Substitutions in a minibinder against Lactococcus lactis DhaM

The target is DhaM, the phosphotransferase subunit of the PTS-dependent dihydroxyacetone kinase from Lactococcus lactis subsp. lactis.

Target sequence: MTYGIVIVSHSPEIASGLKKLIREVAKNISLTAIGGLENGEIGTSFDRVMNAIEENEADNLLTFFDLGSARMNLDLVSEMTDKELTIFNVPLIEGAYTASALLEAGATFEAIKEQLEKMLIEK

Starting binder sequence: SEVERQIEVVRRTIEILKQIVRRIGAGLMKISGDPAAIKKAAQDIVDGFNFTEKFAIAEIRRNN

Backbone model:
């Protein structure tokens, strides 16, 4: 089983910057990050989200988003891809960072899920 | 007013997210082989949140 991280943001700058921060502690994980519309403006695109999911080499994807319309695109992609997607209702920055660090360290999916559930309570 | 309440929620939410990014960035700078790159990445995220905030507030005002 292969696991990877997908980040979906309305902002290209948030997606790119978060990926860079994560790579400091998670150099080897399968990680894709997408933000903004095709033209670089704020928003989300179903096609770009689908591409980020398919480009990620892993078969089981932990996915993180910033706002509700990004969640909607993830829900739609989840119905259309062969990959297993888990969509986490956690703060984008802290959730994706923590999940990535744990994945790099070899934590199981269940252990990662348990840690992320604590962030739902802290909201 | 309801518009003012919605705008305040957006501003508070964005400020919290920016504080989290700054905290994570500061921590990574202590262990990084390239702290300037970490600082740049954290700043890019903060800039993205600032732009997203302006967009969200403009949408609230336009719709009310």
């Amino acid at each position: 089983m292969t696991y990877g991280i997908v980040i979906v943001s309305h902002s290209p700058e948030i997606a790119s910057g978060l990926k860079k921060l994560i790579r400091e502690v998670a150099k080897n994980i399968s990680l894709t990050a997408i933000g903004g519309l095709e033209n670089g403006e704020i928003g989300t695109s179903f096609d770009r989200v689908m591409n980020a999911i398919e480009e990620n080499e892993a078969d089981n994807l932990l996915t993180f988003f910033d706002l509700g319309s990004a969640r909607m695109n993830l829900d739609l992609v989840s119905e259309m891809t062969d990959k297993e997607l888990t969509i986490f209702n956690v703060p984008l920055i802290e959730g994706a960072y923590t999940a990535s660090a744990l994945l790099e360290a070899g934590a199981t999916f269940e252990a990662i899920k348990e840690q992320l559930e604590k962030m739902l309570i802290e909201k | 007013s309801e518009v003012e309440r919605q705008i305040e929620v957006v501003r508070r939410t964005i400020e919290i997210l920016k504080q989290i990014v700054r905290r994570i960035g500061a921590g990574l700078m202590k262990i990084s082989g390239d702290p300037a790159a970490i600082k740049k990445a954290a700043q890019d995220i903060v800039d993205g949140f600032n732009f997203t905030e302006k967009f969200a507030i403009a949408e609230i005002r336009r719709n009310n």

All structures and changes in binding described here are computed predictions, unconfirmed by measurement.

1. Q: With the starting binder as the incumbent, or best design so far, is p.Val21Ala good or bad for binding? A: Good, by a large predicted margin, and this design becomes the incumbent. On the binder's first helix, alanine rests against target Ile93 as valine does, while binder Ile45 loses contact with target Ile14. The contacts alone do not explain the gain, but a smaller side chain may fit a tight space more easily.

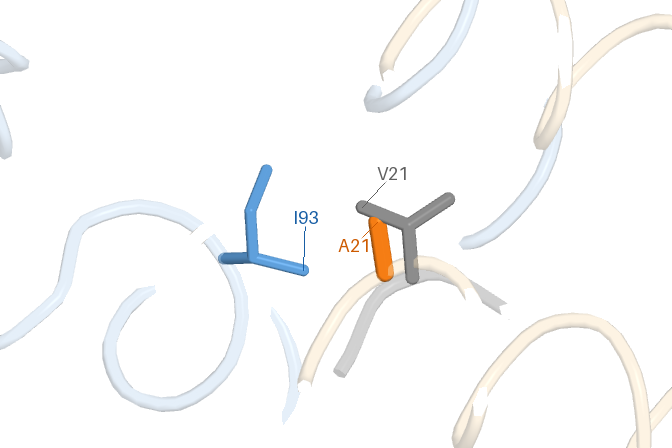
The p.Val21Ala substitution beside target Ile93, with the old side chain gray, the new one orange and the target blue. Here and below, any dashes link polar atoms that lie close in one sampled model; the text goes by what most predictions agree on, which may be fewer bonds.

2. Q: What consequence do p.Thr13Lys, p.Ile45Gly and p.Phe55Met together have for binding? A: Predicted binding becomes far weaker, and the incumbent stays. Beforehand, binder Thr13 grazes target Glu122, binder Ile45 lies against target Gly17, Leu18 and Leu21, and binder Phe55 meets target Ile42. Afterward, the binder cannot be placed reliably. Glycine removes a hydrophobic side chain and may loosen the second helix, but its effect cannot be separated from the others.

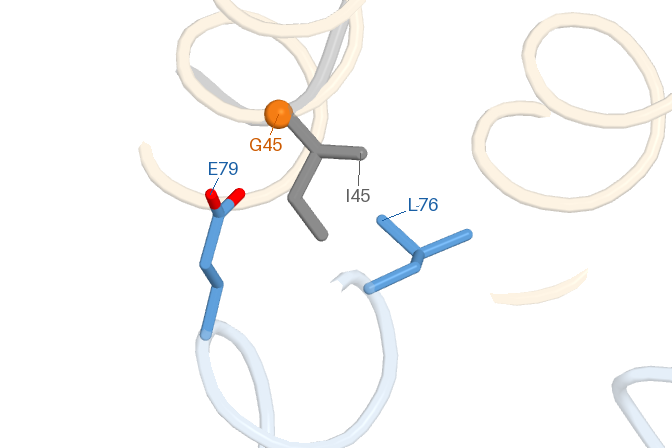
The p.Ile45Gly site with target Leu76 and Glu79, the incumbent overlaid on the variant's pose.

3. Q: Were the binder to carry p.Ala21Leu, how would it fare against the incumbent? A: Likely far worse, so alanine stays. Where alanine nestles against target Ile93, leucine only brushes target Ile93 and Leu21. The first helix gains contacts with target Leu67, Pro91 and Glu122, but binder Ser32 loses its hydrogen bond to target Glu24, and binder Ala41 leaves target Gly17. With valine also trailing alanine, extra bulk here seems to disturb the binder's seating.

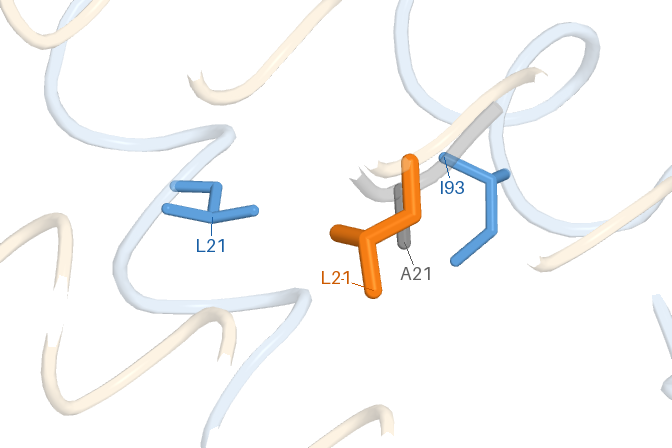
The p.Ala21Leu substitution with target Leu21 and Ile93.

4. Q: What is your best estimate of whether p.Asp44Arg strengthens, weakens or preserves binding? A: It weakens binding greatly, by this prediction, and is dropped. Binder Asp44, on the second helix, only just reaches target Glu13, and the arginine design has no dependable bound arrangement. A positive charge near a glutamate might look attractive, so the contacts leave this result unexplained.

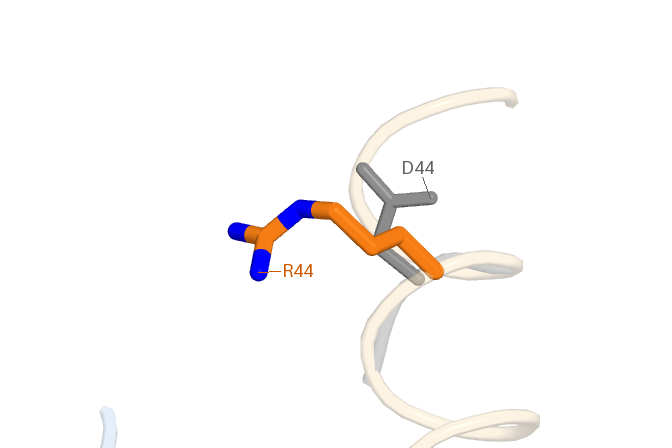
The p.Asp44Arg site, with the incumbent overlaid on the variant's pose.

5. Q: Good or bad for binding: p.Phe55Trp? A: Bad, as predicted here, and the incumbent keeps phenylalanine. Binder Phe55, late in the second helix, leans on target Ile42. The larger tryptophan ring keeps that contact and also reaches target His10. Touching more of the target does not ensure a better design, and the contacts reveal no cause for the decline.

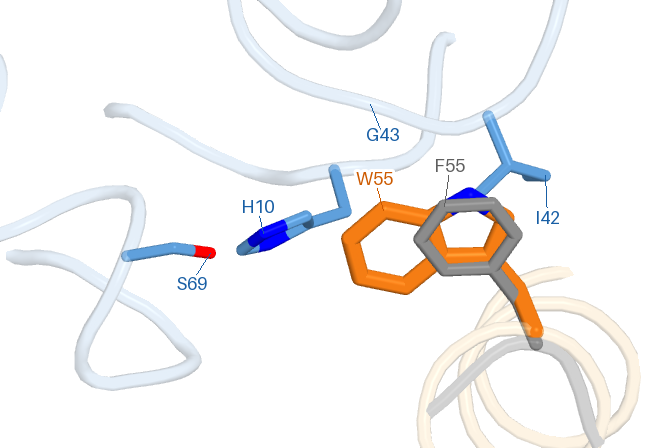
The p.Phe55Trp substitution among target His10, Ile42, Gly43 and Ser69.

6. Q: What consequence does p.Ile24Leu have for binding? A: Computed binding becomes far weaker, so isoleucine is retained. Binder Ile24, on the first helix, sits against target Ile93 and Tyr97, whereas the leucine design yields no trustworthy complex. These side chains share size and hydrophobic character but branch at different carbons, which suggests that shape matters at this position.

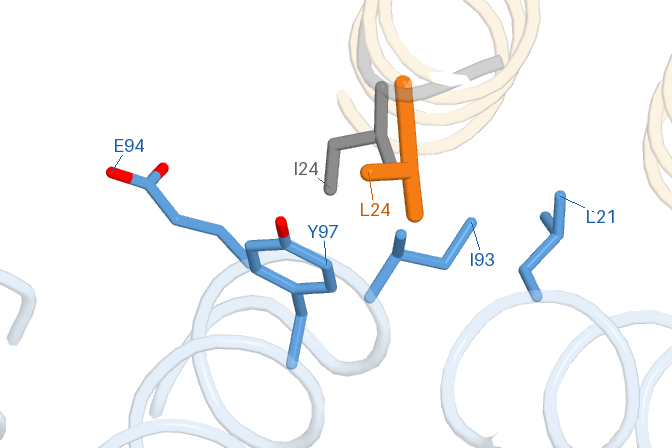
The p.Ile24Leu substitution with target Leu21, Ile93, Glu94 and Tyr97.

7. Q: Were the binder to carry p.Ile20Ser, how would it fare? A: Likely far better than the incumbent, which it replaces. Binder Ile20 presses on target Pro91, Ile93 and Glu94, while serine touches only Ile93. Along the same helix, binder Ile16 now meets target Pro91, binder Leu17 meets target Ile93, and binder Arg23 forms a salt bridge with target Glu94. A small polar residue plausibly suits the nearby glutamate and lets its neighbors approach.

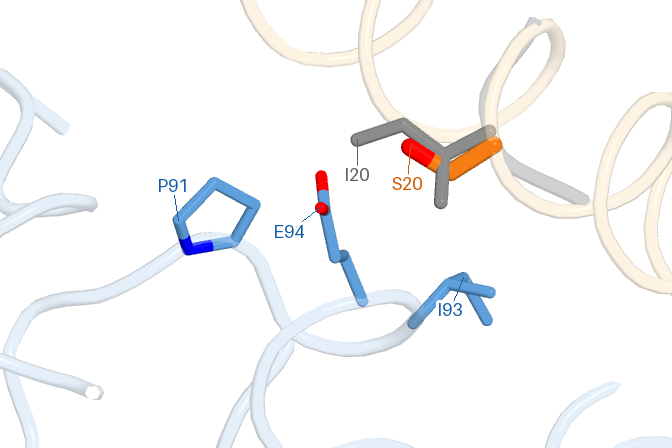
The p.Ile20Ser substitution with target Pro91, Ile93 and Glu94.

8. Q: With binder Ser20 in place, would you estimate that p.Phe55Trp strengthens, weakens or preserves binding? A: It roughly preserves predicted binding, and the incumbent stands. Both rings contact target His10 and Ile42, and tryptophan adds target Gly43. Binder Arg12 gains a salt bridge to target Glu122 and binder Thr13 reaches target Leu67, but binder Ile45 and Phe51 lose target Ile93 and Ile42, respectively. These gains and losses may cancel.

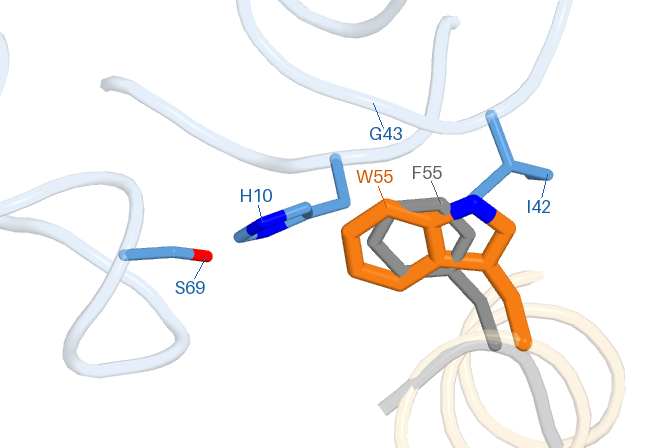
The p.Phe55Trp substitution with target His10, Ile42, Gly43 and Ser69.

9. Q: Good or bad for binding: p.Thr52Asn? A: Very bad, according to the prediction, and it is set aside. Binder Thr52, on the second helix, rests on target His10, but with asparagine the binder's placement becomes uncertain. Asparagine is more polar and lacks threonine's methyl group, so this site may need some nonpolar surface.

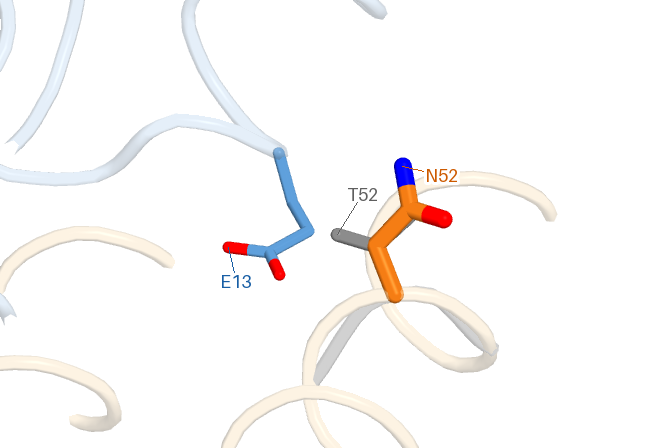
The p.Thr52Asn site with target Glu13, the incumbent overlaid on the variant's pose.

10. Q: What consequence does p.Ala42Val have for binding? A: Essentially none is predicted, and alanine stays. Binder Ala42, on the second helix, skims target Leu21, and valine makes fuller contact. Binder Thr13 and Ile14 also reach target Leu67, but binder Ala41 loses target Leu21 and binder Ile45 loses target Ile93. The added bulk appears to redistribute packing without improving it.

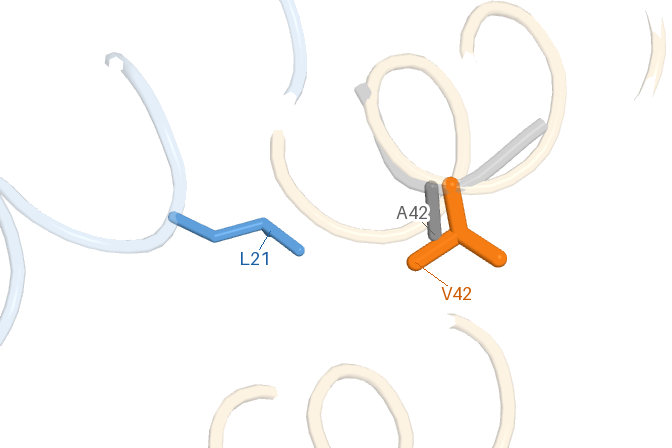
The p.Ala42Val substitution beside target Leu21.

11. Q: Were the binder to carry p.Thr52Phe, how would it fare? A: Likely on par with the incumbent, which remains. Phenylalanine keeps threonine's contact with target His10 and extends to target Asp66 and Leu67. Meanwhile, binder Ile16, Ile24 and Phe55 part from target Pro91, Ile93 and His10, respectively. These target loops seem to accept a large nonpolar group, at some cost elsewhere.

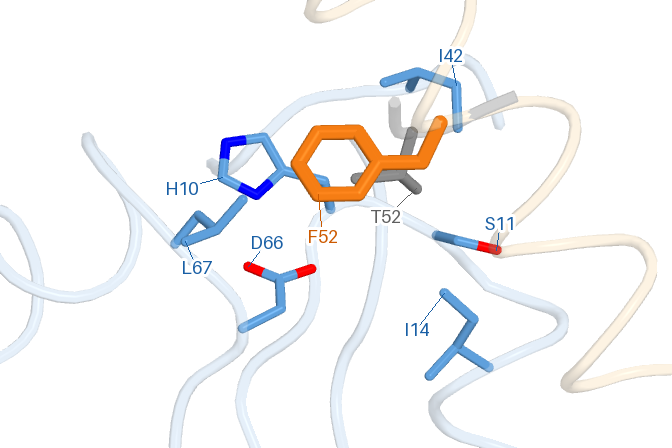
The p.Thr52Phe substitution among target His10, Ser11, Ile14, Ile42, Asp66 and Leu67.

12. Q: By your best estimate, does p.Asp44Tyr strengthen, weaken or preserve binding? A: It preserves modelled binding and is not carried forward. Like aspartate, tyrosine merely grazes target Glu13, and it also brushes target Ile14 and Ser16. Binder Arg12 gains a salt bridge to target Glu122, while binder Ile16 leaves target Pro91. The negative charge at binder position 44 thus appears dispensable, and its loss alone is unlikely to explain the arginine result.

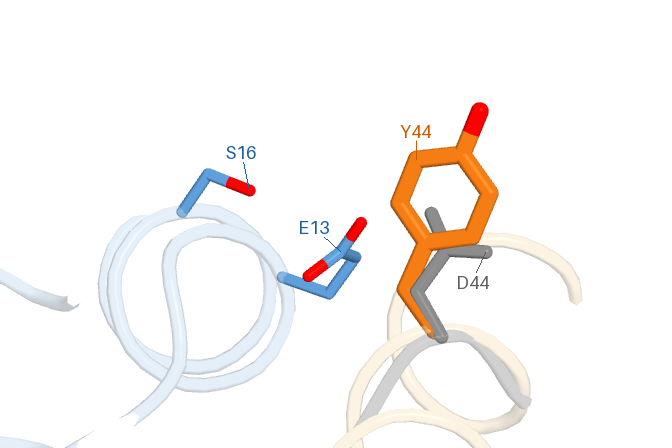
The p.Asp44Tyr substitution with target Glu13 and Ser16.

13. Q: Good or bad for binding: p.Leu17Asp, p.Thr52Val and p.Phe55Trp together? A: Good, by prediction, and all three enter the new incumbent. Binder Asp17 keeps leucine's contacts with target Pro91, Leu92 and Ile93 and adds hydrogen bonds to the backbone of target Leu92 and Ile93. Those residues begin a helix, where free backbone NH groups typically welcome a carboxylate. Binder Val52 retains target His10 and adds target Ile42 and Leu67, while binder Trp55 keeps phenylalanine's partners, target His10 and Ile42. Elsewhere, binder Ile14 gains target Leu67, and binder Ile24 and Phe51 lose target Ile93 and Ile42, respectively. Helix capping and broader nonpolar contact may both help, but no single substitution can be credited.

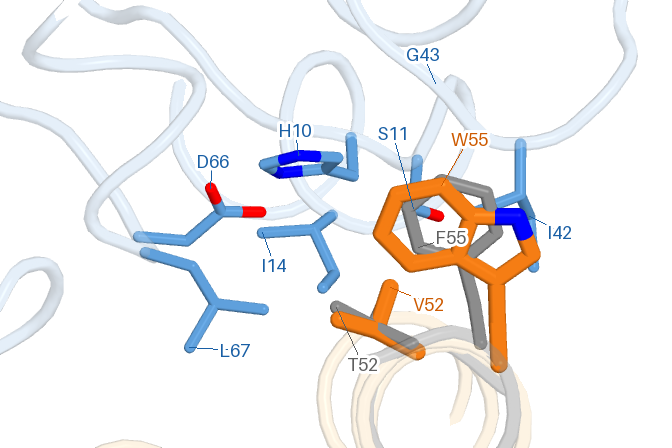
The p.Thr52Val and p.Phe55Trp substitutions with target residues including His10, Ile42 and Leu67.

14. Q: What consequence do p.Val9Asn, p.Ala41Trp and p.Ile45Tyr have for binding? A: Binding is expected to become far weaker, and none is kept. Binder Asn9 holds valine's contact with target Glu122 but loses target Lys123. Binder Trp41 stays on target Leu21 while trading target Gly17 and Lys20 for Glu24. Binder Tyr45 hydrogen-bonds to the backbone of target Gly17 and Leu18 but gives up target Leu21. Despite new contacts along the first helix, binder Leu28 leaves target Glu24 and Tyr97, and binder Ser32 loses its hydrogen bond. The large rings may wedge the helices apart, though the substitutions' effects are not isolated.

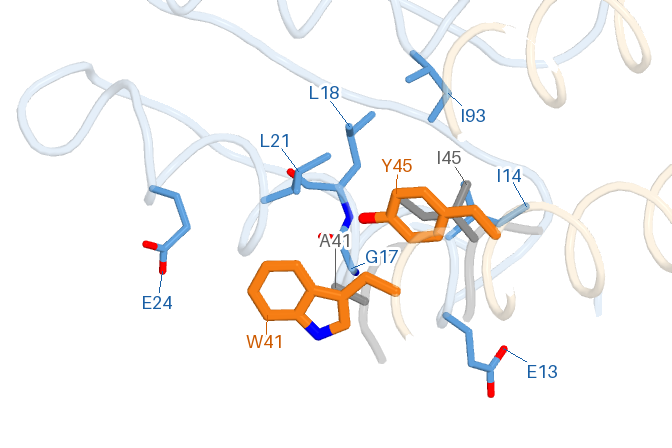
The p.Ile45Tyr and p.Ala41Trp substitutions with target residues including Gly17, Leu18, Leu21, Glu24 and Ile93.

15. Q: Were the binder to carry p.Ser32Tyr, how would it fare? A: Likely level with the incumbent, so serine stays. In the loop between the binder's helices, serine's hydrogen bond to target Glu24 gives way to tyrosine lying against target Val25. Binder Leu28 loses target Tyr97, and binder Ile38 loses target Leu21. The hydrogen bond seems replaceable, perhaps because the ring's contact compensates.

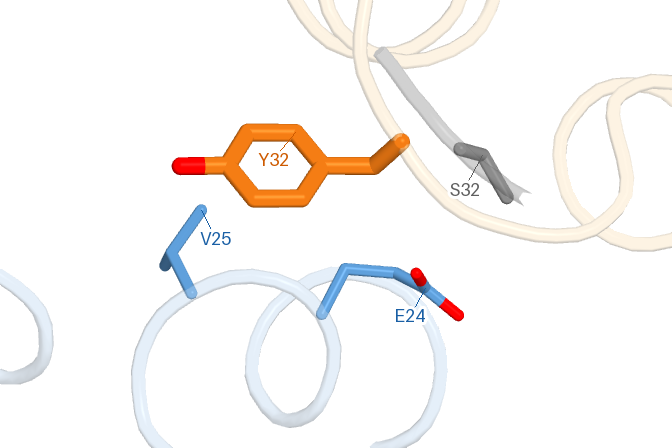
The p.Ser32Tyr substitution with target Glu24 and Val25.

16. Q: Could you estimate whether p.Ala21Trp, p.Leu28His and p.Gly48Asp together strengthen, weaken or preserve binding? A: They weaken predicted binding greatly, and the incumbent stands. Binder Ala21 lightly touches target Ile93, whereas tryptophan presses on target Gly17, Leu21 and Ile93. Binder His28 keeps leucine's contacts with target Leu21, Glu24 and Tyr97, adding hydrogen bonds to that glutamate and tyrosine. Binder Gly48 skims target Ser11 and Ile14, while aspartate meets target Ile14 and the like-charged Glu13. The first helix gains contacts, but binder Ser32 loses its hydrogen bond and binder Ile38 leaves target Leu21 and Glu24. Crowding and charge repulsion are plausible causes, neither tested alone in this design.

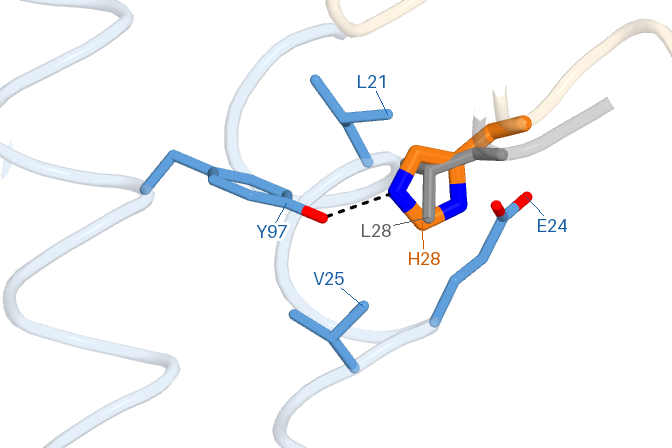
The p.Leu28His substitution with target Leu21, Glu24, Val25 and Tyr97.

The best overall is design 13, predicted to bind far better than the start. It carries p.Leu17Asp, p.Ile20Ser, p.Val21Ala, p.Thr52Val and p.Phe55Trp.

Final binder sequence: SEVERQIEVVRRTIEIDKQSARRIGAGLMKISGDPAAIKKAAQDIVDGFNFVEKWAIAEIRRNN

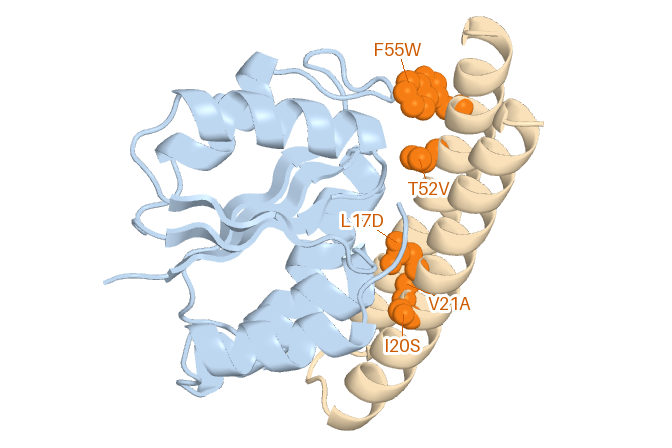
The whole final complex, with the target pale blue, the binder pale orange and side chains that differ from the start as orange spheres.

The predictions favor a largely hydrophobic binder face. Binder Ile24 and Leu28 cover target Tyr97, binder Leu28, Ile38, Ala41 and Ile45 gather around target Leu21, and binder Ile45 and Phe49 meet target Ile93. Beside that isoleucine, small side chains are preferred, with binder Ser20 and Ala21 giving the clearest individual gains. Binder Asp17 against the backbone of target Leu92 and Ile93 is favored in combination with binder Val52 and Trp55 against target His10 and Ile42, although tryptophan alone brings no benefit. Binder Arg5 and Arg23 add salt bridges to target Glu122 and Glu94, respectively.

On the binder, the predictions disfavor bulk at positions 20 and 21, leucine at 24, arginine at 44 and asparagine at 52. Glycine at 45, large rings at 41 and 45, and an acid at 48 also look risky, though they appear only alongside other substitutions. Overall, the modelled target seems to reward a close, uncrowded fit more than added contacts.